Substitutions in a minibinder against a DUF4468 domain-containing protein

The target is a DUF4468 domain-containing protein from Epilithonimonas.

Target sequence: MKIKILILLVFVIQLFQSQNIEKIEFEHSNSIITGKGIKITIAPIRNNTKGKAKLAINKDGEEYTLRISREKFVNISNAIQKIKNDTIAVLDSYFDVSSSSITTNDNQQNKKSYYATHLTKNSQYCEKQKDFWYAAKLIIEAAKLRMEDLIGY

Starting binder sequence: SKRVIIEAKILVEIYKRKGSELYEPAKKTYEAAQYADELIKRGKKEDVIYGKRLMKKVIFNRNVLIHNLNQKDKDEVERLAEEQ

Every structure and binding outcome here is a computed prediction, with no experiment behind it.

The first round changes F to I at position 60, in the binder's third helix, where the phenylalanine rests against the target's V90, S99, S100, Y115 and T117. How would you describe the impact on binding?

Prediction: Strongly negative, most likely. The binder can no longer be placed on the target with confidence. Isoleucine is hydrophobic too, so this site probably asks for something more, such as the reach and flat face of a ring.

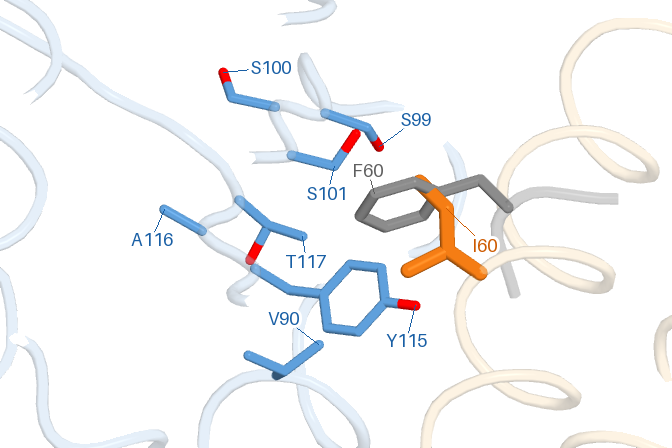
F to I at binder position 60, with the old side chain in gray, the new one in orange, and target residues including V90, S99 and Y115 in blue. The close-ups each come from a single predicted structure, whose polar contacts are dashed; the text counts only contacts that most of the models share.

Back on the starting design, the same ring beside the target's V90 and Y115 gives way to an amide, F to N at position 60. Should this be considered a gain-of-binding variant?

Prediction: No, it is expected to lose a great deal of binding. No reliable bound arrangement emerges. A short, polar side chain presumably cannot cover the surface that phenylalanine does, and F60 stays.

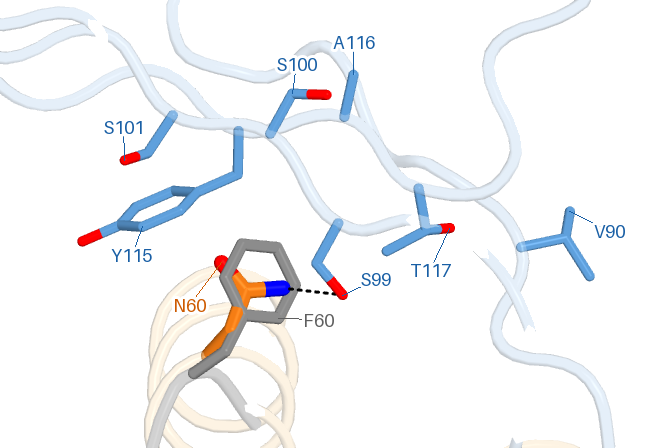
F to N at binder position 60, shown with the target's V90, S99, Y115 and T117.

Farther along the third helix, the binder's H67 lies against the target's Y115. What binding outcome would you expect from H to N at position 67, relative to the starting design?

Prediction: Likely improved. Asparagine lies against the same tyrosine, so the contacts do not explain the gain. The design carrying N67 becomes the best so far.

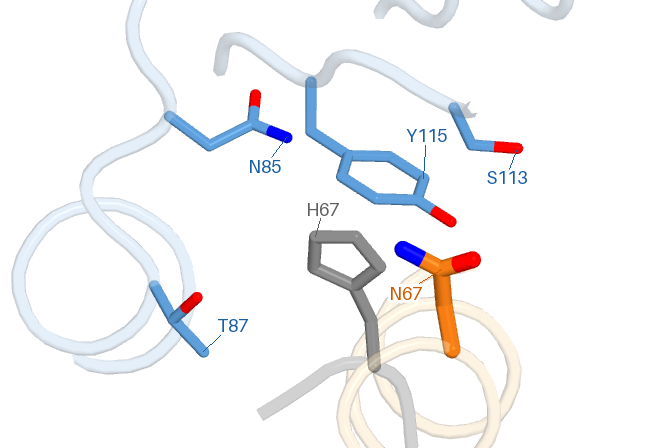
H to N at binder position 67, near the target's S113 and Y115.

This round pairs L to F at position 54 with V to S at position 64, both in the third helix. The leucine touches the target's F95, and the valine its L91 and Y115. How is binding affected?

Prediction: Negatively, in the model. The binder's F54 reaches the target's I32 as well as F95, but S64 keeps only Y115, and F60 loses the target's V90. Thinner hydrophobic packing may outweigh the hydrogen bonds gained elsewhere, though neither substitution can be blamed alone. Both are dropped.

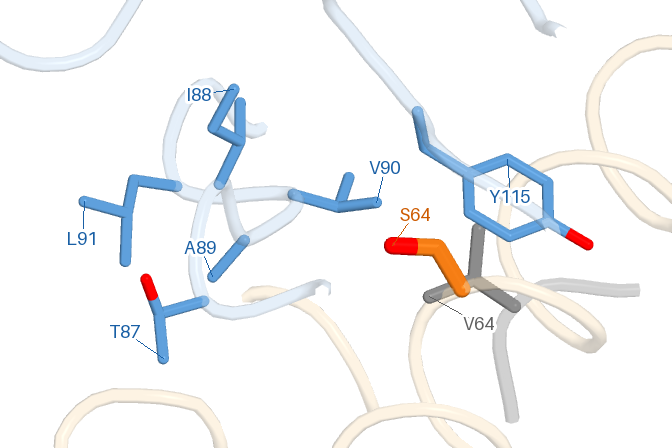
V to S at binder position 64, with the target's V90, L91 and Y115.

Now take N to R at position 61 together with N to Q at position 67. In the best design so far, these third-helix asparagines touch the target's L91 and Y115, respectively. Is the interaction likely to be reinforced?

Prediction: Yes, likely reinforced. R61 hydrogen-bonds to the target's backbone at L91, S93 and Y94 and to the S93 side chain, while lying against L91 and F95. Q67 bonds to the backbone of the target's S113, and the binder's K57 gains bonds to the target's S29. The longer side chains plausibly reach polar groups that asparagine cannot, but the credit belongs to the pair. Both are carried forward.

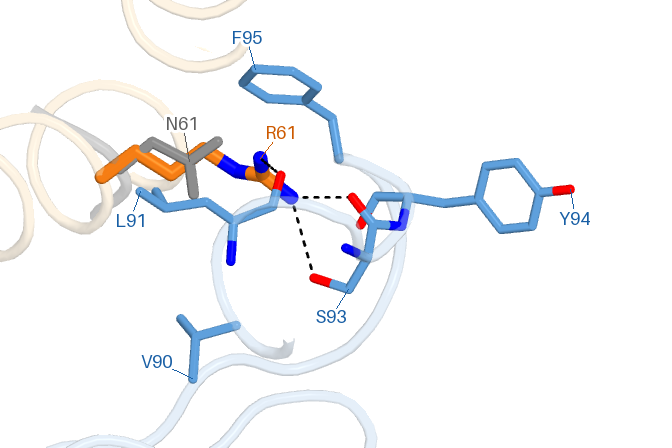
N to R at binder position 61, with the target's L91, S93, Y94 and F95.

In the binder's second helix, the small A32 touches the target's F95. After A to L at position 32, does binding go down?

Prediction: Yes, computed binding goes down. Leucine still touches F95 and finds no new partner, while the binder's K57 loses its hydrogen bonds to the target's S29 and N30. The added bulk may shift the binder enough to disturb them. Alanine stays.

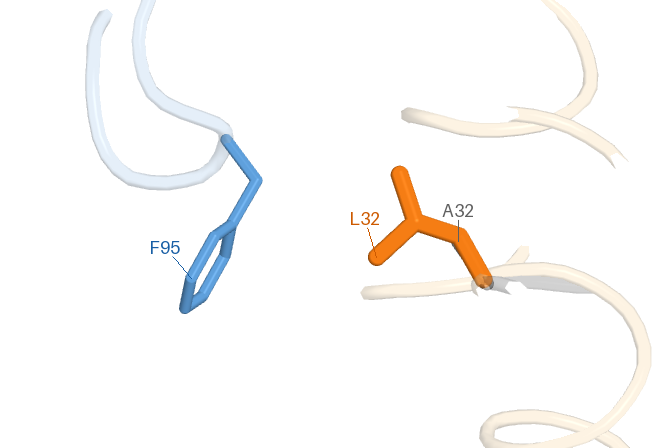
A to L at binder position 32, beside the target's F95.

The binder's N63, in the third helix, only grazes the target's Y115 in the best design so far. How would you describe the impact of N to V at position 63?

Prediction: Negative, most likely. Valine makes no more of that contact. The binder's R53 gains a backbone hydrogen bond to the target's T34, but Q67 loses its bond to the target's S113. Valine branches close to the backbone and suits helices rather poorly, which might unsettle this stretch. It is not kept.

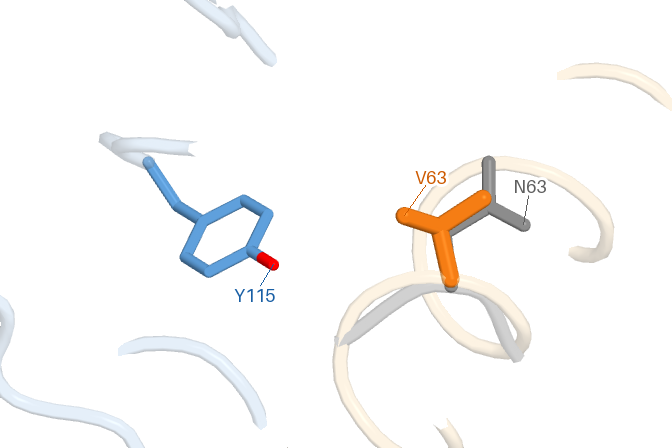
N to V at binder position 63, beside the target's Y115.

Return to the binder's F60, seated among the target's V90, S99, S100, Y115 and T117. Should F to W at position 60 be considered a gain-of-binding substitution?

Prediction: No, it is predicted to lose binding. Tryptophan keeps most of those neighbors, trading T117 for A116, and Q67 gains hydrogen bonds to the target's S113 and Y115. However, K57 loses its bonds to the target's S29, and L54 parts from the target's I32. The larger ring seems to fit only at a cost elsewhere, so phenylalanine remains.

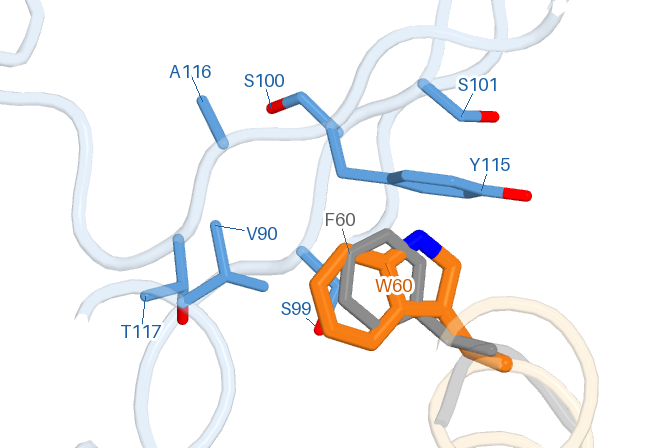
F to W at binder position 60, among the target's V90, S99, S100, Y115 and A116.

The binder's K57, also in the third helix, hydrogen-bonds to the target's backbone at S29, N30 and V97 and to the side chains of S29 and S99, and it lies along I32 and F95. What would you expect from K to A at position 57, relative to the best design so far?

Prediction: Binding is likely impaired. Alanine retains only the contact with F95, and the binder's L54 loses the target's I32. A methyl group has neither lysine's reach nor its hydrogen-bonding tip, which probably accounts for the loss. K57 is retained.

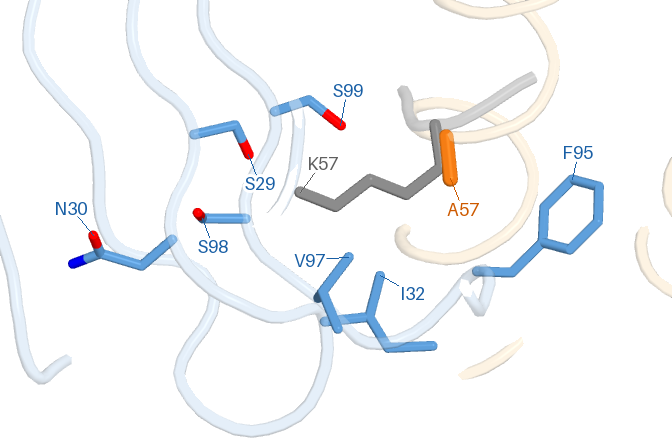
K to A at binder position 57, with the target's S29, N30, F95, V97 and S99.

In a loop of the binder, E21 leans on the target's I88. How is binding affected by E to N at position 21?

Prediction: Hardly at all, as modelled. Asparagine just brushes I88, and the binder's L22 loses contact with it, which suggests that this patch contributes little. The best design so far keeps E21.

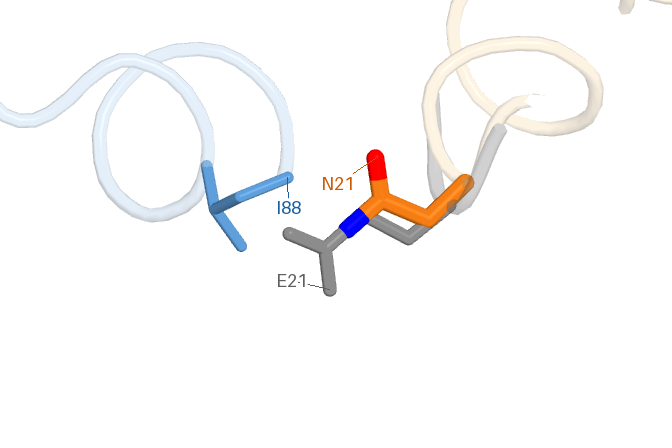
E to N at binder position 21, beside the target's I88.

Consider L to A at position 22 along with R to M at position 61. The leucine, in the second helix, touches the target's T87 and I88, while the arginine bonds to its L91, S93 and Y94 and rests on L91 and F95. Is the interaction likely to be reinforced?

Prediction: No, likely undermined. A22 makes only a glancing contact with the target's L91. M61 preserves the packing on L91 and F95 but none of the hydrogen bonds, and K57 lets go of the target's S29. Losing arginine's polar tip is a plausible cause, although the smaller residue at 22 may share the blame. Neither substitution is kept.

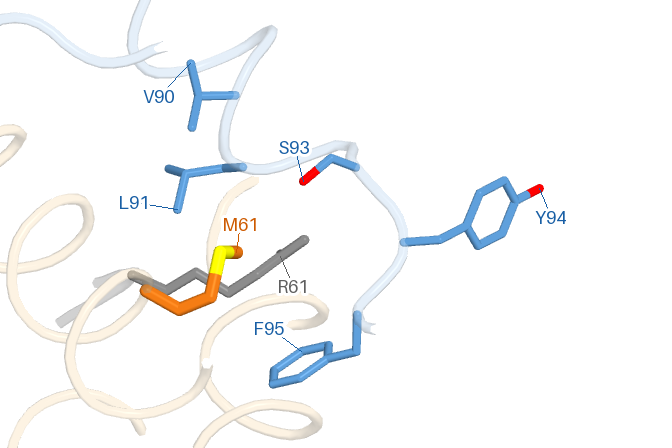
R to M at binder position 61, with the target's L91, S93, Y94 and F95.

Another pair combines K to E at position 28 and N to M at position 63. The lysine, in the second helix, lies against the target's F95, and the asparagine scarcely reaches its Y115. Does binding go down?

Prediction: Yes, it is expected to go down. M63 does settle against Y115, but E28 nearly leaves F95. Hydrogen bonds from the binder's K57 and R61 to the target's S29 and S93 side chains also disappear. The charge reversal may be unwelcome near the target's acidic D92, though this round cannot separate the two substitutions. Both are set aside.

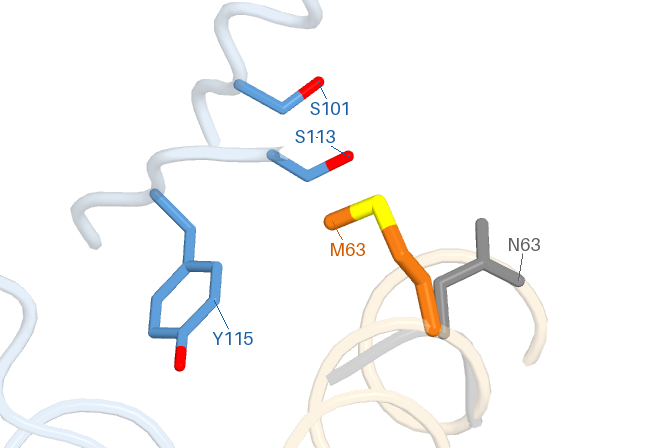
N to M at binder position 63, with the target's S101, S113 and Y115.

Next come R to Q at position 61 and Q to E at position 67. The arginine bonds to the target's L91, S93 and Y94, and the glutamine to the backbone of its S113. How would you describe their joint impact on binding?

Prediction: Strongly negative, most likely. Q61 still rests on the target's L91 and F95 but hydrogen-bonds only to L91. E67 gives up the target's S113 for a salt bridge with K111 and contact with Y115, while K57 loses the target's S29. The salt bridge apparently cannot repay the hydrogen bonds that the pair removes. R61 and Q67 stay.

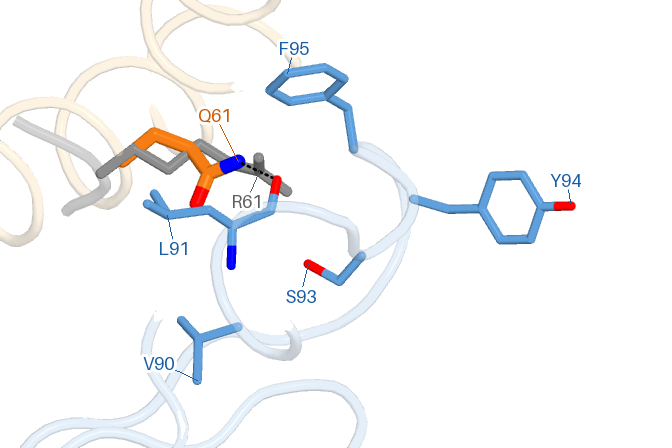
R to Q at binder position 61, with the target's L91, S93, Y94 and F95.

The binder's V64 sits against both L91 and Y115 of the target. Should V to Y at position 64 be considered a gain-of-binding substitution?

Prediction: No, modelled binding falls sharply. Tyrosine touches the target's V90 and Y115 and leaves L91. Despite some new contacts nearby, the binder's F60 loses V90, and E21 and L22 come away from the target's I88. The space seems suited to a compact hydrophobic group, with a large ring crowding its neighbors. Valine remains.

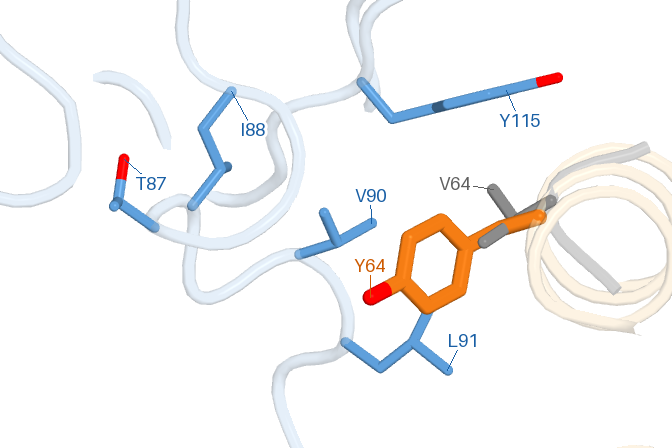
V to Y at binder position 64, among the target's I88, V90, L91 and Y115.

In the second helix, the binder's T29 makes only faint contact with the target's F95. What would you expect from T to P at position 29, relative to the best design so far?

Prediction: Binding is likely improved. Proline nestles against F95, and the neighboring K28 gains a salt bridge with the target's D92, although R61 loses its bond to the backbone of the target's L91. Proline often disrupts helices, but here its nonpolar ring may suit the aromatic surface and help position K28. P29 is carried forward.

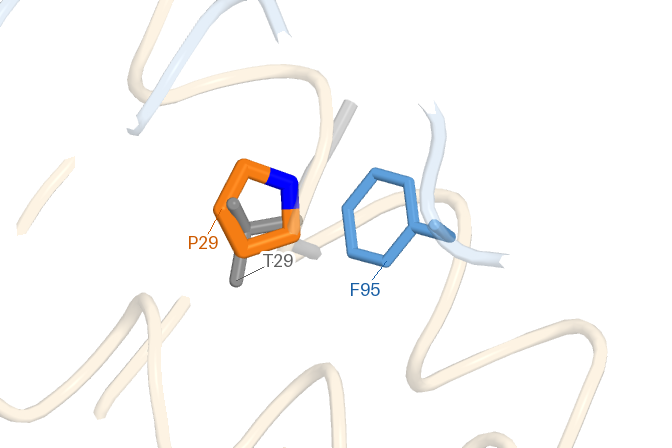
T to P at binder position 29, beside the target's F95.

A turn earlier in that helix, the binder's P25 rests on the target's L91. How is binding affected by P to E at position 25?

Prediction: Negatively, as computed. Glutamate still touches L91, but it brings a negative charge close to the target's D92, and the salt bridge from the binder's K28 is lost. Repulsion between the acids is the likely reason, and contacts gained along the third helix do not appear to offset it. P25 stays.

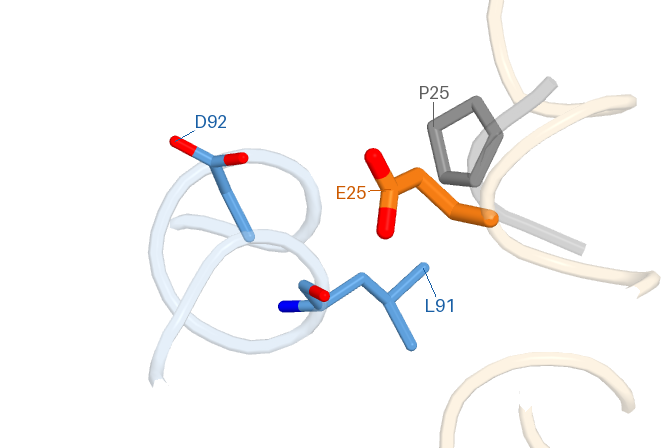
P to E at binder position 25, with the target's L91 and D92.

From the third helix, the binder's V58 touches the target's F95. Is the interaction likely to be reinforced by V to Y at position 58?

Prediction: No, likely undermined. Tyrosine only skims F95, the binder's K28 loses contact with that ring, and L54 separates from the target's I32. The bulkier side chain probably disturbs an already close fit around F95, and it is not adopted.

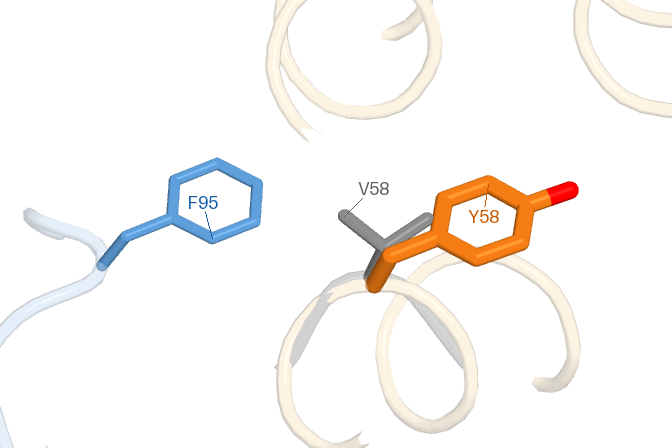
V to Y at binder position 58, beside the target's F95.

In the best design so far, F60 still meets the target's V90, S99, S100, Y115 and T117. After F to L at position 60, does binding go down?

Prediction: Yes, predicted binding goes far down. Of those partners leucine keeps only Y115. The binder's K28 and P29 also come off the target's F95, and K57 loses a bond to the target's S29. Leucine seems unable to fill the site as the flat ring does, with effects that spread across the interface. It is dropped.

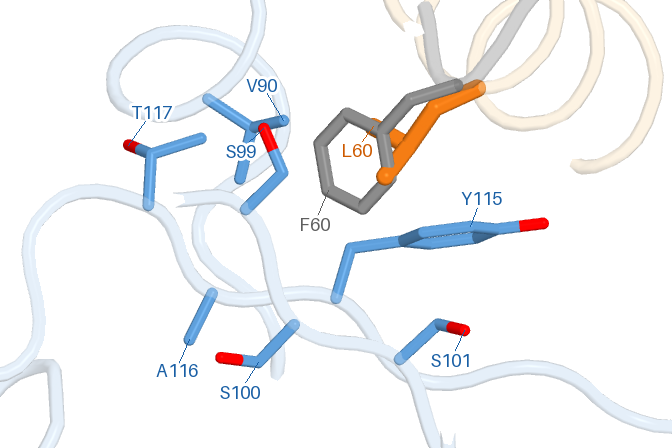
F to L at binder position 60, with the target's V90, S99, S100, Y115 and T117.

Suppose the ring is trimmed to a methyl group, F to A at position 60, at that same site by the target's V90, S99 and Y115. How would you describe the impact on binding?

Prediction: Strongly negative, most likely. The model finds no trustworthy placement for the binder, so there are no new contacts to interpret. The result fits the idea that the ring anchors the complex, and F60 is kept.

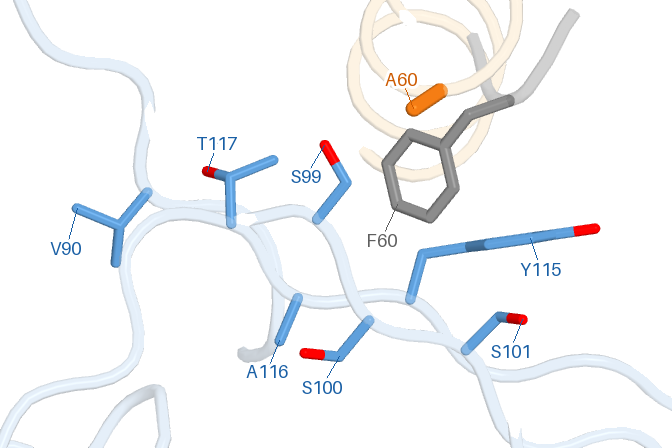
F to A at binder position 60, with the target's V90, S99, Y115 and T117.

The best design overall carries T to P at position 29, N to R at position 61 and H to Q at position 67, the last by way of asparagine. Its predicted binding is far better than that of the starting design, and its interface is modelled with confidence.

Final binder sequence: SKRVIIEAKILVEIYKRKGSELYEPAKKPYEAAQYADELIKRGKKEDVIYGKRLMKKVIFRRNVLIQNLNQKDKDEVERLAEEQ

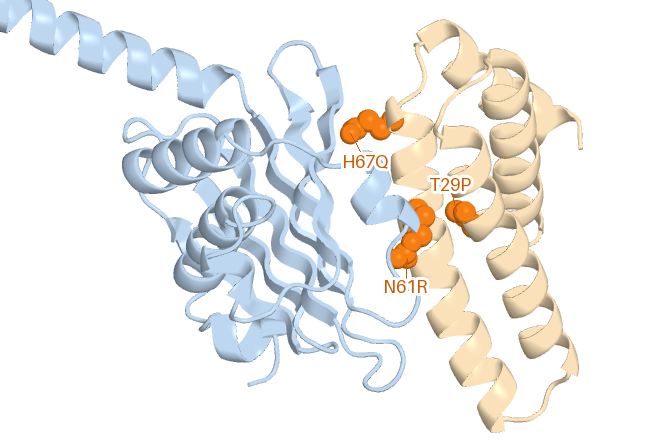
The whole final complex, with the target in pale blue, the binder in pale orange and the side chains that differ from the start as orange spheres.

What, then, does this target want from a binder? The predictions favor, above all, phenylalanine at binder position 60, against the target's V90, S99, S100, Y115 and T117. Tryptophan fares worse there, and every nonaromatic replacement tried fares far worse.

Around that anchor they favor long side chains that donate hydrogen bonds to the target's backbone: lysine at 57 for S29, N30 and V97, arginine at 61 for S93 and Y94, and glutamine at 67 for S113. The support for that arginine and glutamine comes only from paired substitutions.

Against the target's L91 and F95, the predictions favor compact nonpolar binder residues, with proline at 25 and 29, alanine at 32 and valine at 58 and 64, along with a lysine at 28 to meet the target's D92. They disfavor added bulk at binder positions 32, 58 and 64, an acid near D92, and valine in place of asparagine at 63, while position 21 appears more tolerant. A new contact is best judged by what it costs elsewhere, since many designs that gain one are still predicted to bind less well.